Shaping a helical minibinder for a Uma2 family endonuclease

The binder covered a surface of strands, loops and helices on a Uma2 family endonuclease from Chloroflexota, possibly a single domain of that protein. Every structure and binding effect described here was computed, not measured.

Target sequence: MKRLGKVYSGPYTLRAKAQGNAREPDIFAVMQNNPRQETGKEFIGAADVVVEVISDDSLFRDRVTKFDEYEAAGVREYRLIAPRPERQRADSYVLDADAGRYRPASLEADRIFRSTVLPGFWLDVDWLWQESPNVAEIYETIRRGN

Starting binder, 74 residues: MSKFLFEFYKKRQKKADEASSDEELLEVLKDLQKELKKIYNDDDYKKLSKPEKIIFKILRFINYALLQELEKKQ

Modelled complex:
């Protein structure tokens, strides 16, 4: 029986290419049909989704290297979340498989991230910024939006 | 990522990998959701930085989405 996928968080290591860098994404997901190697704390192969939460401006320079690396490895969805006050932003990139290039993913209604890879995964970016979101309401909204 | 979040999700992912049927996997995901609901009041959670709390929220949303998709297949 095929499962939808696995979700991991740092410091779990992702090596998108076998001879590439070992990275510790904040979150990555691997669909069940994704070819990969598992070696305890490390996955070798392109994850289907990578999410990074950027806590410091000094990490923006690393974005260019990781962006190029994940693009070249075939990571299908790359999301960047910057929750800092006054500079809150959420950027999404989806791999255009024919071109081998990331394309920016538009937000639905200027605020909805909807995954093109993880079925049923979407979120309202405003929920990310809320200190104490109503968890029951959020779950109900996710259920209905599927 | 704090060790608290990593060990929490690593333990749950291991249990999901060990499930031998969709019914067992569904129960693992339901149990995870119950624990995620309680964790908001946990002292270790309250000490997380704002970025770490955002990571936790995203993991909760992904886990809930996976649970809903699995229930559709039942």
């Amino acid at each position: 029986m095929k499962r939808l996928g696995k979700v991991y968080s740092g410091p779990y290591t992702l090596r998108a290419k076998a001879q590439g860098n070992a990275r510790e994404p904040d979150i990555f997901a691997v669909m069940q049909n994704n070819p990969r190697q598992e070696t305890g704390k490390e996955f070798i192969g392109a994850a289907d989704v990578v999410v990074e939460v950027i806590s410091d401006d000094s990490l923006f320079r690393d974005r260019v290297t990781k962006f190029d690396e994940y693009e070249a490895a075939g990571v299908r969805e790359y999301r960047l979340i910057a929750p800092r006050p006054e500079r809150q932003r959420a950027d999404s990139y989806v791999l255009d498989a024919d071109a081998g290039r990331y394309r920016p993913a538009s937000l639905e209604a200027d605020r909805i991230f909807r995954s093109t890879v993880l079925p049923g995964f979407w979120l309202d970016v405003d929920w990310l910024w809320q200190e104490s979101p109503n968890v029951a309401e959020i779950y109900e909204t996710i259920r209905r939006g599927n | 990522m704090s060790k608290f979040l990593f060990e929490f999700y690593k333990k749950r992912q291991k249990k999901a990998d060990e499930a031998s049927s969709d019914e067992e996997l569904l129960e693992v995901l339901k149990d995870l959701q119950k624990e995620l609901k309680k964790i908001y009041n946990d002292d270790d959670y309250k000490k997380l930085s704002k970025p770490e709390k955002i990571i936790f929220k995203i993991l909760r949303f992904i886990n809930y989405a996976l649970l809903q998709e699995l229930e559709k297949k039942q």

Each mutant was compared with the baseline, the best design up to that point. Swapped residues always belong to the binder, and the partners they touch to the target.

The first mutant had glutamate in place of Arg60, methionine in place of Phe61 and lysine in place of Glu69. Arg60 had touched target Val135, Phe61 a hydrophobic patch including Phe121, Trp127 and Ile138, and Glu69 Leu4 and Pro119. The prediction for binding was flat, so the baseline stayed. Glu60 only grazed Tyr139 and Lys69 kept Leu4. Met61 covered much of the same patch, suggesting that a flexible nonpolar chain could serve there.

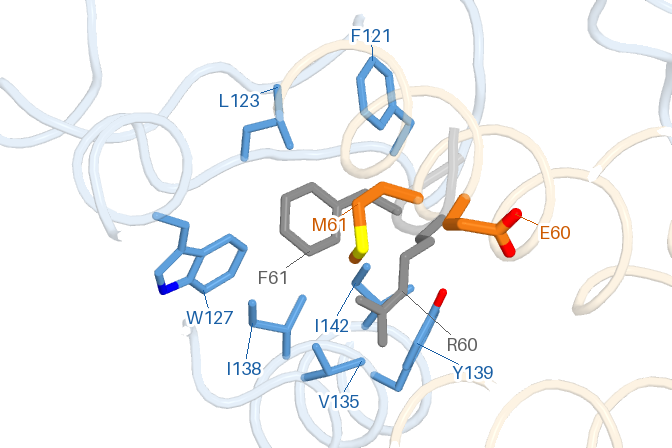
The Phe61Met and Arg60Glu swaps near target Phe121, Trp127, Val135 and Tyr139, with old side chains gray, new ones orange and target residues blue. These views use one predicted model apiece and draw its polar contacts as dashes; the text follows the consensus of the predictions, so the two can differ.

Next came methionine in place of Leu5 and leucine in place of Ala19, neither of which had steadily touched the target. Predicted binding was impaired, and the pair was dropped. The mutant could not be placed reliably on the target, so contacts offered no explanation.

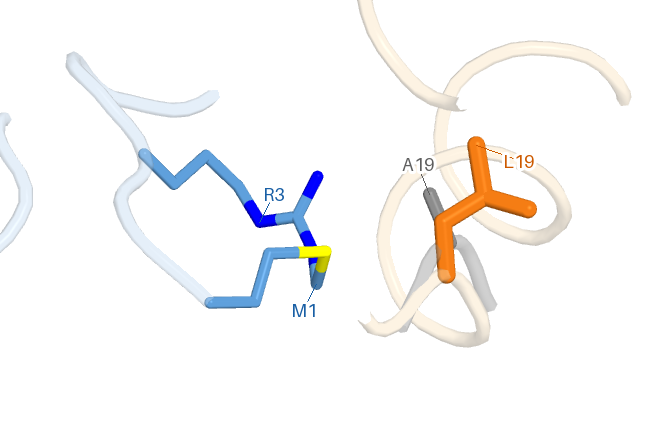
The Ala19Leu swap, with target Met1 and Arg3.

Another mutant carried phenylalanine in place of Tyr9, tyrosine in place of Asp17 and aspartate in place of Lys37. Tyr9 had brushed target Ser9, Asp17 had formed a salt bridge with Lys6, and Lys37 had rested on Tyr139. This binder was predicted to bind far more strongly and became the baseline. Phe9 settled against Ser9, Tyr17 spread over Glu38, Thr39 and Gly40, and Asp37 hydrogen-bonded to Tyr139. Broader coverage and the new bond plausibly outweighed the lost salt bridge, though no swap was tested alone.

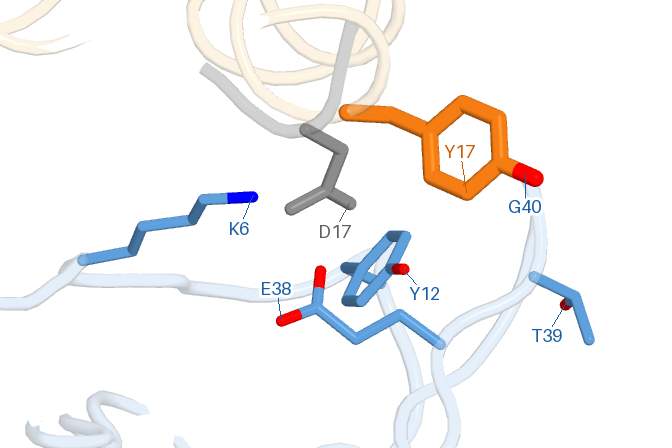
The Asp17Tyr swap near target Lys6, Glu38, Thr39 and Gly40, with the old binder overlaid on the new pose.

Lysine was then tried in place of Pro51, valine in place of Ile58 and phenylalanine in place of Arg60. Pro51 had touched target Pro83, Ile58 Ile27 and Leu128, and Arg60 Val135 and Tyr139. In the model the mutant bound less tightly, and it was discarded. Lys51 gained a salt bridge to Asp26 and Phe60 kept both partners, but Val58 lost Leu128, perhaps fitting its hydrophobic site less well.

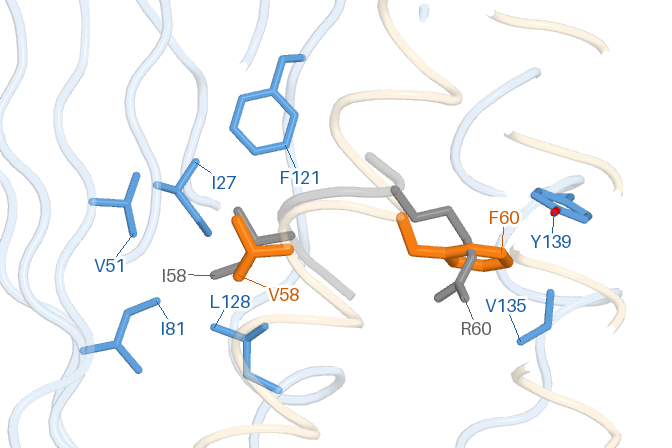
The Ile58Val and Arg60Phe swaps, with target Ile27, Leu128, Val135 and Tyr139.

The next swaps were isoleucine in place of Leu25, which had touched target Leu4, and tryptophan in place of Ile55, which had met Asp26, Ile27 and Val53. Computed binding came out level, and neither was kept. Ile25 added Lys6, while Trp55 added Ser9 and a hydrogen bond to the Asp26 backbone. The site apparently had room for a large ring, but extra contact brought no evident reward.

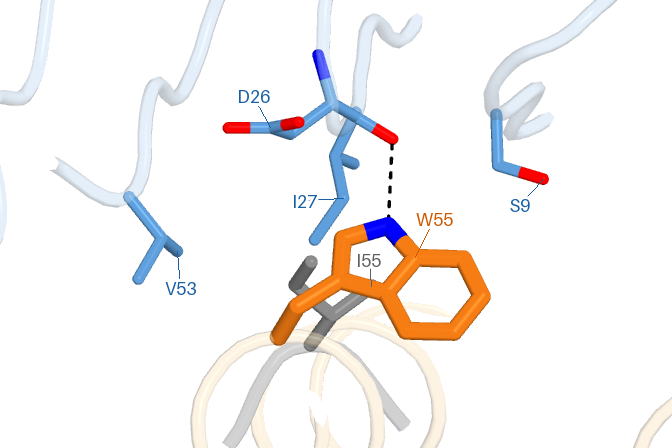
The Ile55Trp swap, with target Ser9, Asp26, Ile27 and Val53.

A further mutant had valine in place of Phe6, glutamate in place of Tyr17 and serine in place of Asp22. Phe6 had touched target Pro11, Tyr17 the stretch from Glu38 to Gly40, and Asp22 Met1. Its modelled binding was impaired, and it was set aside. Val6 kept Pro11, while Ser22 had no steady partner. Glu17 restored the salt bridge to Lys6 but lay near Glu38, where repulsion and the missing ring may have cost more.

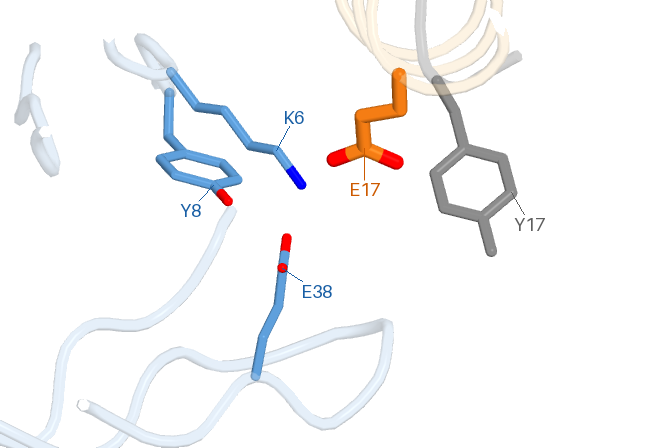
The Tyr17Glu swap near target Lys6, Tyr8 and Glu38, with the old binder overlaid on the new pose.

Asparagine then went in place of Gln13, which had touched target Tyr12, and phenylalanine in place of Leu59, which had met Ser9 and Ile27. This binder was expected to bind more strongly and became the baseline. The shorter Asn13 added Tyr8 and a hydrogen bond to the Ser9 backbone, while Phe59 also reached Val7. Either or both may have improved the fit along this segment.

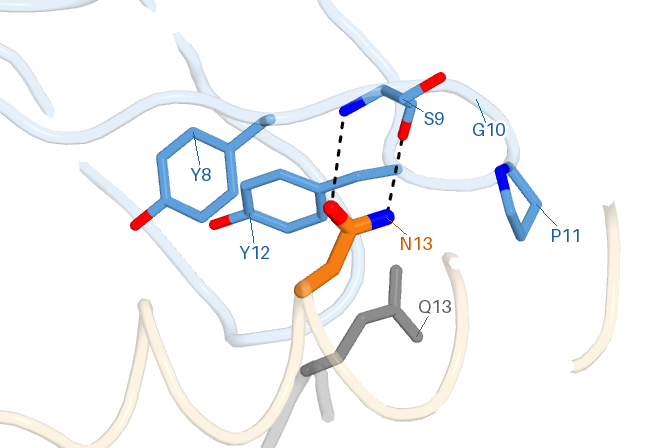
The Gln13Asn swap, with target Tyr8, Ser9 and Tyr12.

The following mutant put tyrosine in place of Phe61 and serine in place of Ile62. Phe61 had lain against target Ile138 and Tyr139, and Ile62 against Val7, Leu118 and Phe121. The binder appeared in the model to bind far less tightly and was rejected. Tyr61 met Trp127 and Ile138, Ser62 kept only Phe121, and the pose shifted, separating binder Asn13 from its partners. Hydroxyl groups probably suited this greasy surface poorly, since burying them costs their bonds to water.

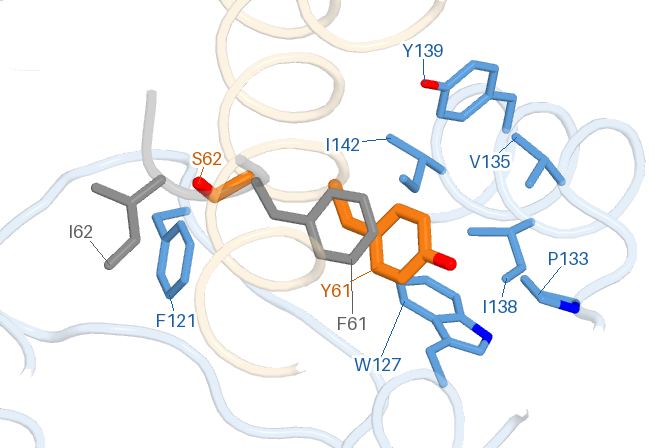
The Phe61Tyr and Ile62Ser swaps, with target Phe121, Trp127, Ile138 and Tyr139.

Next were glutamine in place of Phe9, glutamate in place of Asp37 and isoleucine in place of Leu66. Phe9 had touched target Ser9, Asp37 had hydrogen-bonded to Tyr139, and Leu66 had lain along Gly5 to Val7. Predicted binding was flat, leaving the baseline as it was. Gln9 hydrogen-bonded to Ser9, Glu37 preserved the Tyr139 bond, and Ile66 moved to Phe121. Either acid seemed able to serve at position 37.

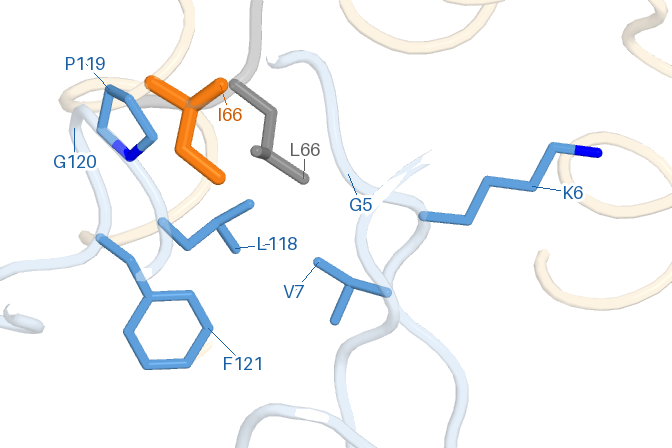
The Leu66Ile swap, with target Gly5, Lys6, Val7 and Phe121.

Another mutant combined glutamate in place of Tyr17 with tyrosine in place of Pro51. Tyr17 had covered target Glu38 to Gly40, and Pro51 had touched Ser55 and Pro83. Computed binding was impaired, and the swaps were dropped. Tyr51 added Val53 and Ile54, and Glu17 hydrogen-bonded to Lys6, Tyr12 and Gly40. Yet the acid again sat near Glu38, and losing proline may also have unsettled the start of the binder's fourth helix.

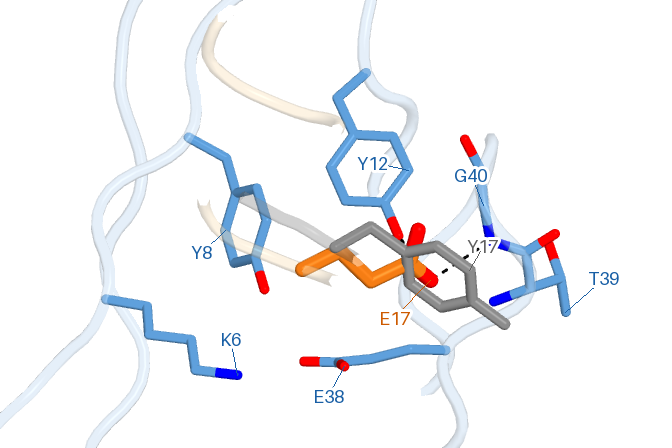
The Tyr17Glu swap, with target Lys6, Tyr12, Glu38 and Gly40.

Valine was then put in place of Ile62, which had touched target Val7, Leu118 and Phe121, and aspartate in place of Glu69, which had touched Pro119. This binder was predicted to bind more weakly and was not kept. The pose shifted, with Val62 on Gly120 and Phe121, Asp69 hydrogen-bonded to Tyr139, and binder Asn13 again detached. The shorter side chains may have seated the helix less securely.

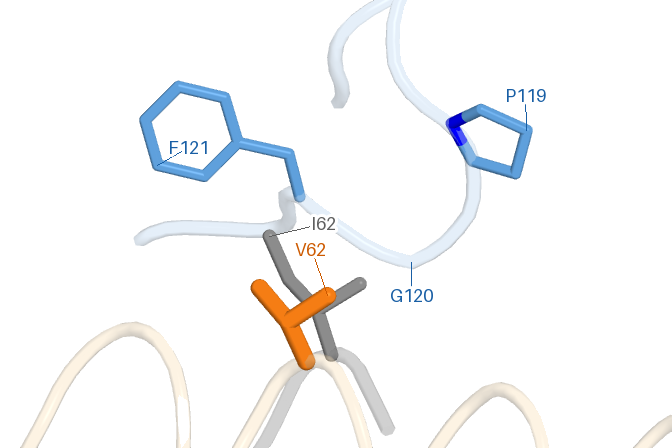
The Ile62Val swap near target Pro119, Gly120 and Phe121, with the old binder overlaid on the new pose.

The next mutant had leucine in place of Phe9, which had touched target Ser9, and tryptophan in place of Gln68, which had touched Arg143. It appeared in the model to bind more tightly and became the baseline. Leu9 kept Ser9, while Trp68 lay against Ile142 and Arg143 and hydrogen-bonded to the Arg143 backbone. An indole offers both a broad face and a hydrogen-bond donor, which may explain the gain. The first helix could also have contributed, as binder Arg12 and Asn13 formed new hydrogen bonds to target Val7 and Ser9.

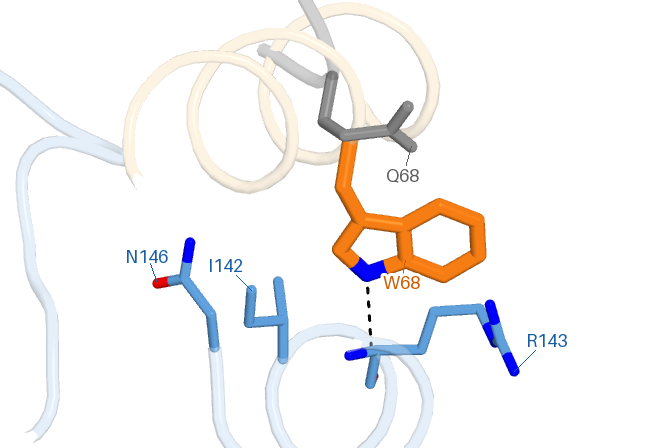
The Gln68Trp swap, with target Ile142, Arg143 and Asn146.

Proline was then tried in place of Ala16, asparagine in place of Asp22 and aspartate in place of Glu69. Ala16 had touched target Tyr8 and bonded through its backbone to Lys6, Asp22 had grazed Leu4, and Glu69 had met Pro119 and Gly120. Predicted binding was sharply down, and the baseline stood. In a shifted pose, Pro16 only skimmed Lys6 and Glu38, Asn22 met Lys2, and Asp69 lost Gly120. Proline lacks a backbone NH and may have distorted the first helix.

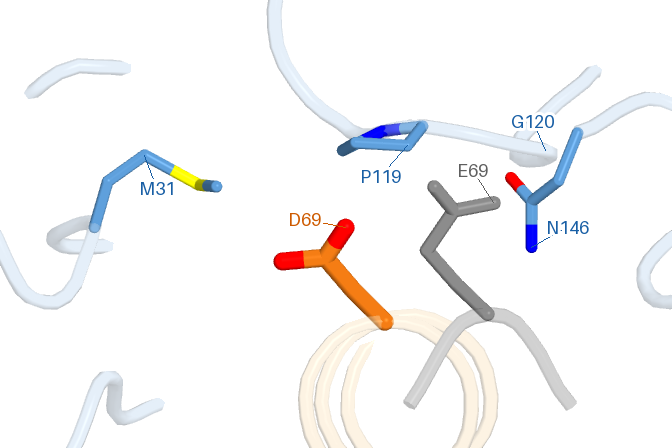
The Glu69Asp swap, with target Pro119 and Gly120.

Another mutant carried histidine in place of Leu9, glutamate in place of Tyr17 and leucine in place of Ile62. Leu9 had touched target Ser9. Tyr17 had by now lain against Tyr8, Tyr12, Glu38 and Phe43, its backbone bonded to Lys6, and Ile62 had covered Phe121 to Leu123. Modelled binding was severely impaired, and the mutant was rejected. His9 hydrogen-bonded to Ser9 and Leu62 kept its partners, but Glu17 had no steady contact, making the lost aromatic packing the likeliest cause.

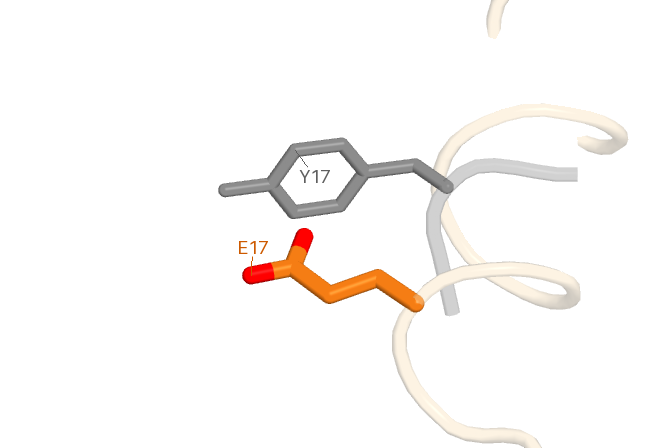
The Tyr17Glu swap, with the old binder overlaid on the new pose and no target residue near enough to draw.

Next came threonine in place of Leu9, glutamine in place of Tyr17 and leucine in place of Lys57. Leu9 and Tyr17 had held the contacts just described, and Lys57 had hydrogen-bonded to the target backbone at Leu128 and Gln130. This binder was expected to bind more weakly and was discarded. Thr9 and Gln17 merely brushed Ser9 and Lys6, respectively, while Leu57 touched Pro133 but could not replace the lysine's bonds. A neutral residue also lost the aromatic contacts, hinting that charge was not the whole problem at position 17.

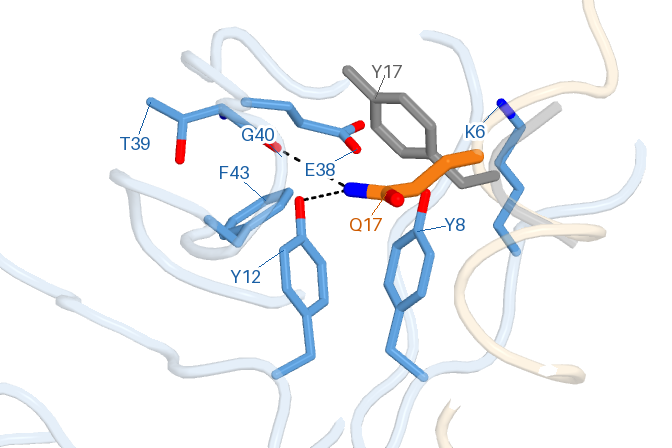
The Tyr17Gln swap, with target Lys6, Tyr8, Tyr12, Glu38 and Phe43.

A further mutant had leucine in place of Ile58 and isoleucine in place of Glu69. Ile58 had nestled among target Ile27, Ile81, Leu123 and Leu128, and Glu69 had touched Pro119 and Gly120. The model showed it binding less tightly, and it was dropped. Leu58 lost Leu123 and Ile69 lost Pro119. Together with the valine result, this suggested that position 58 depended on shape as well as hydrophobicity.

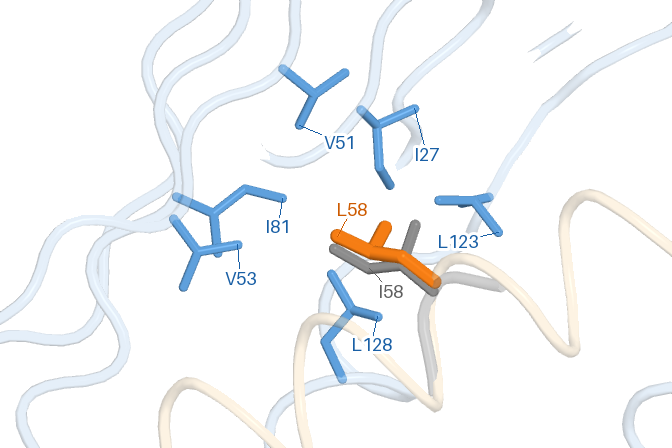
The Ile58Leu swap, with target Ile27, Ile81, Leu123 and Leu128.

Serine was then put in place of Asp22, which had grazed target Leu4, and isoleucine in place of Gln33, which had hydrogen-bonded to Tyr139. Computed binding was flat, and the baseline remained. Ser22 touched Leu4 and Ile33 rested on Tyr139, so nonpolar contact may have compensated for the lost bond.

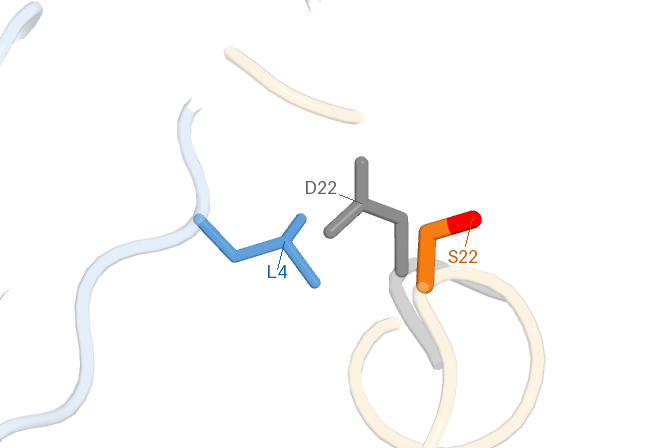
The Asp22Ser swap, with target Leu4.

The best design overall carried Leu9, Asn13, Tyr17, Asp37, Phe59 and Trp68. It was predicted to bind far better than the start, with a confidently modelled interface.

Final binder: MSKFLFEFLKKRNKKAYEASSDEELLEVLKDLQKELDKIYNDDDYKKLSKPEKIIFKIFRFINYALLWELEKKQ

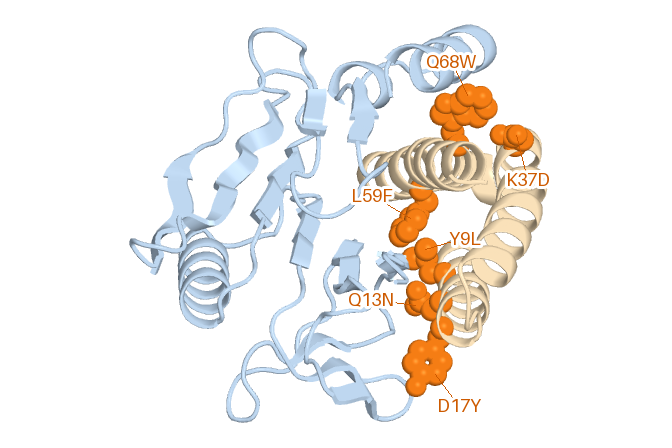
The final complex, with the target pale blue, the binder pale orange and side chains that differ from the start as orange spheres.

The predictions favored a nonpolar centre on the binder's fourth helix: isoleucine at 58 against target Ile27, Ile81 and Leu128, phenylalanine at 59 by Ile27, phenylalanine or perhaps methionine at 61 by Ile138, and isoleucine at 62 against Phe121. Around it, they favored lysine at 57 bonding to the target backbone, tryptophan at 68 by target Ile142 and Arg143, and an acid at 37 facing target Tyr139. On the first helix, they favored asparagine at 13 and tyrosine at 17 against target Tyr8 and Tyr12.

Mutants were predicted to fare worse with glutamate or glutamine at binder position 17, proline at 16, hydroxyl-bearing residues at 61 and 62, or replacements for Pro51, Ile58 or Ile62. Because swaps always came in groups, these preferences remain inferences, and additional contacts alone did not ensure better predicted binding.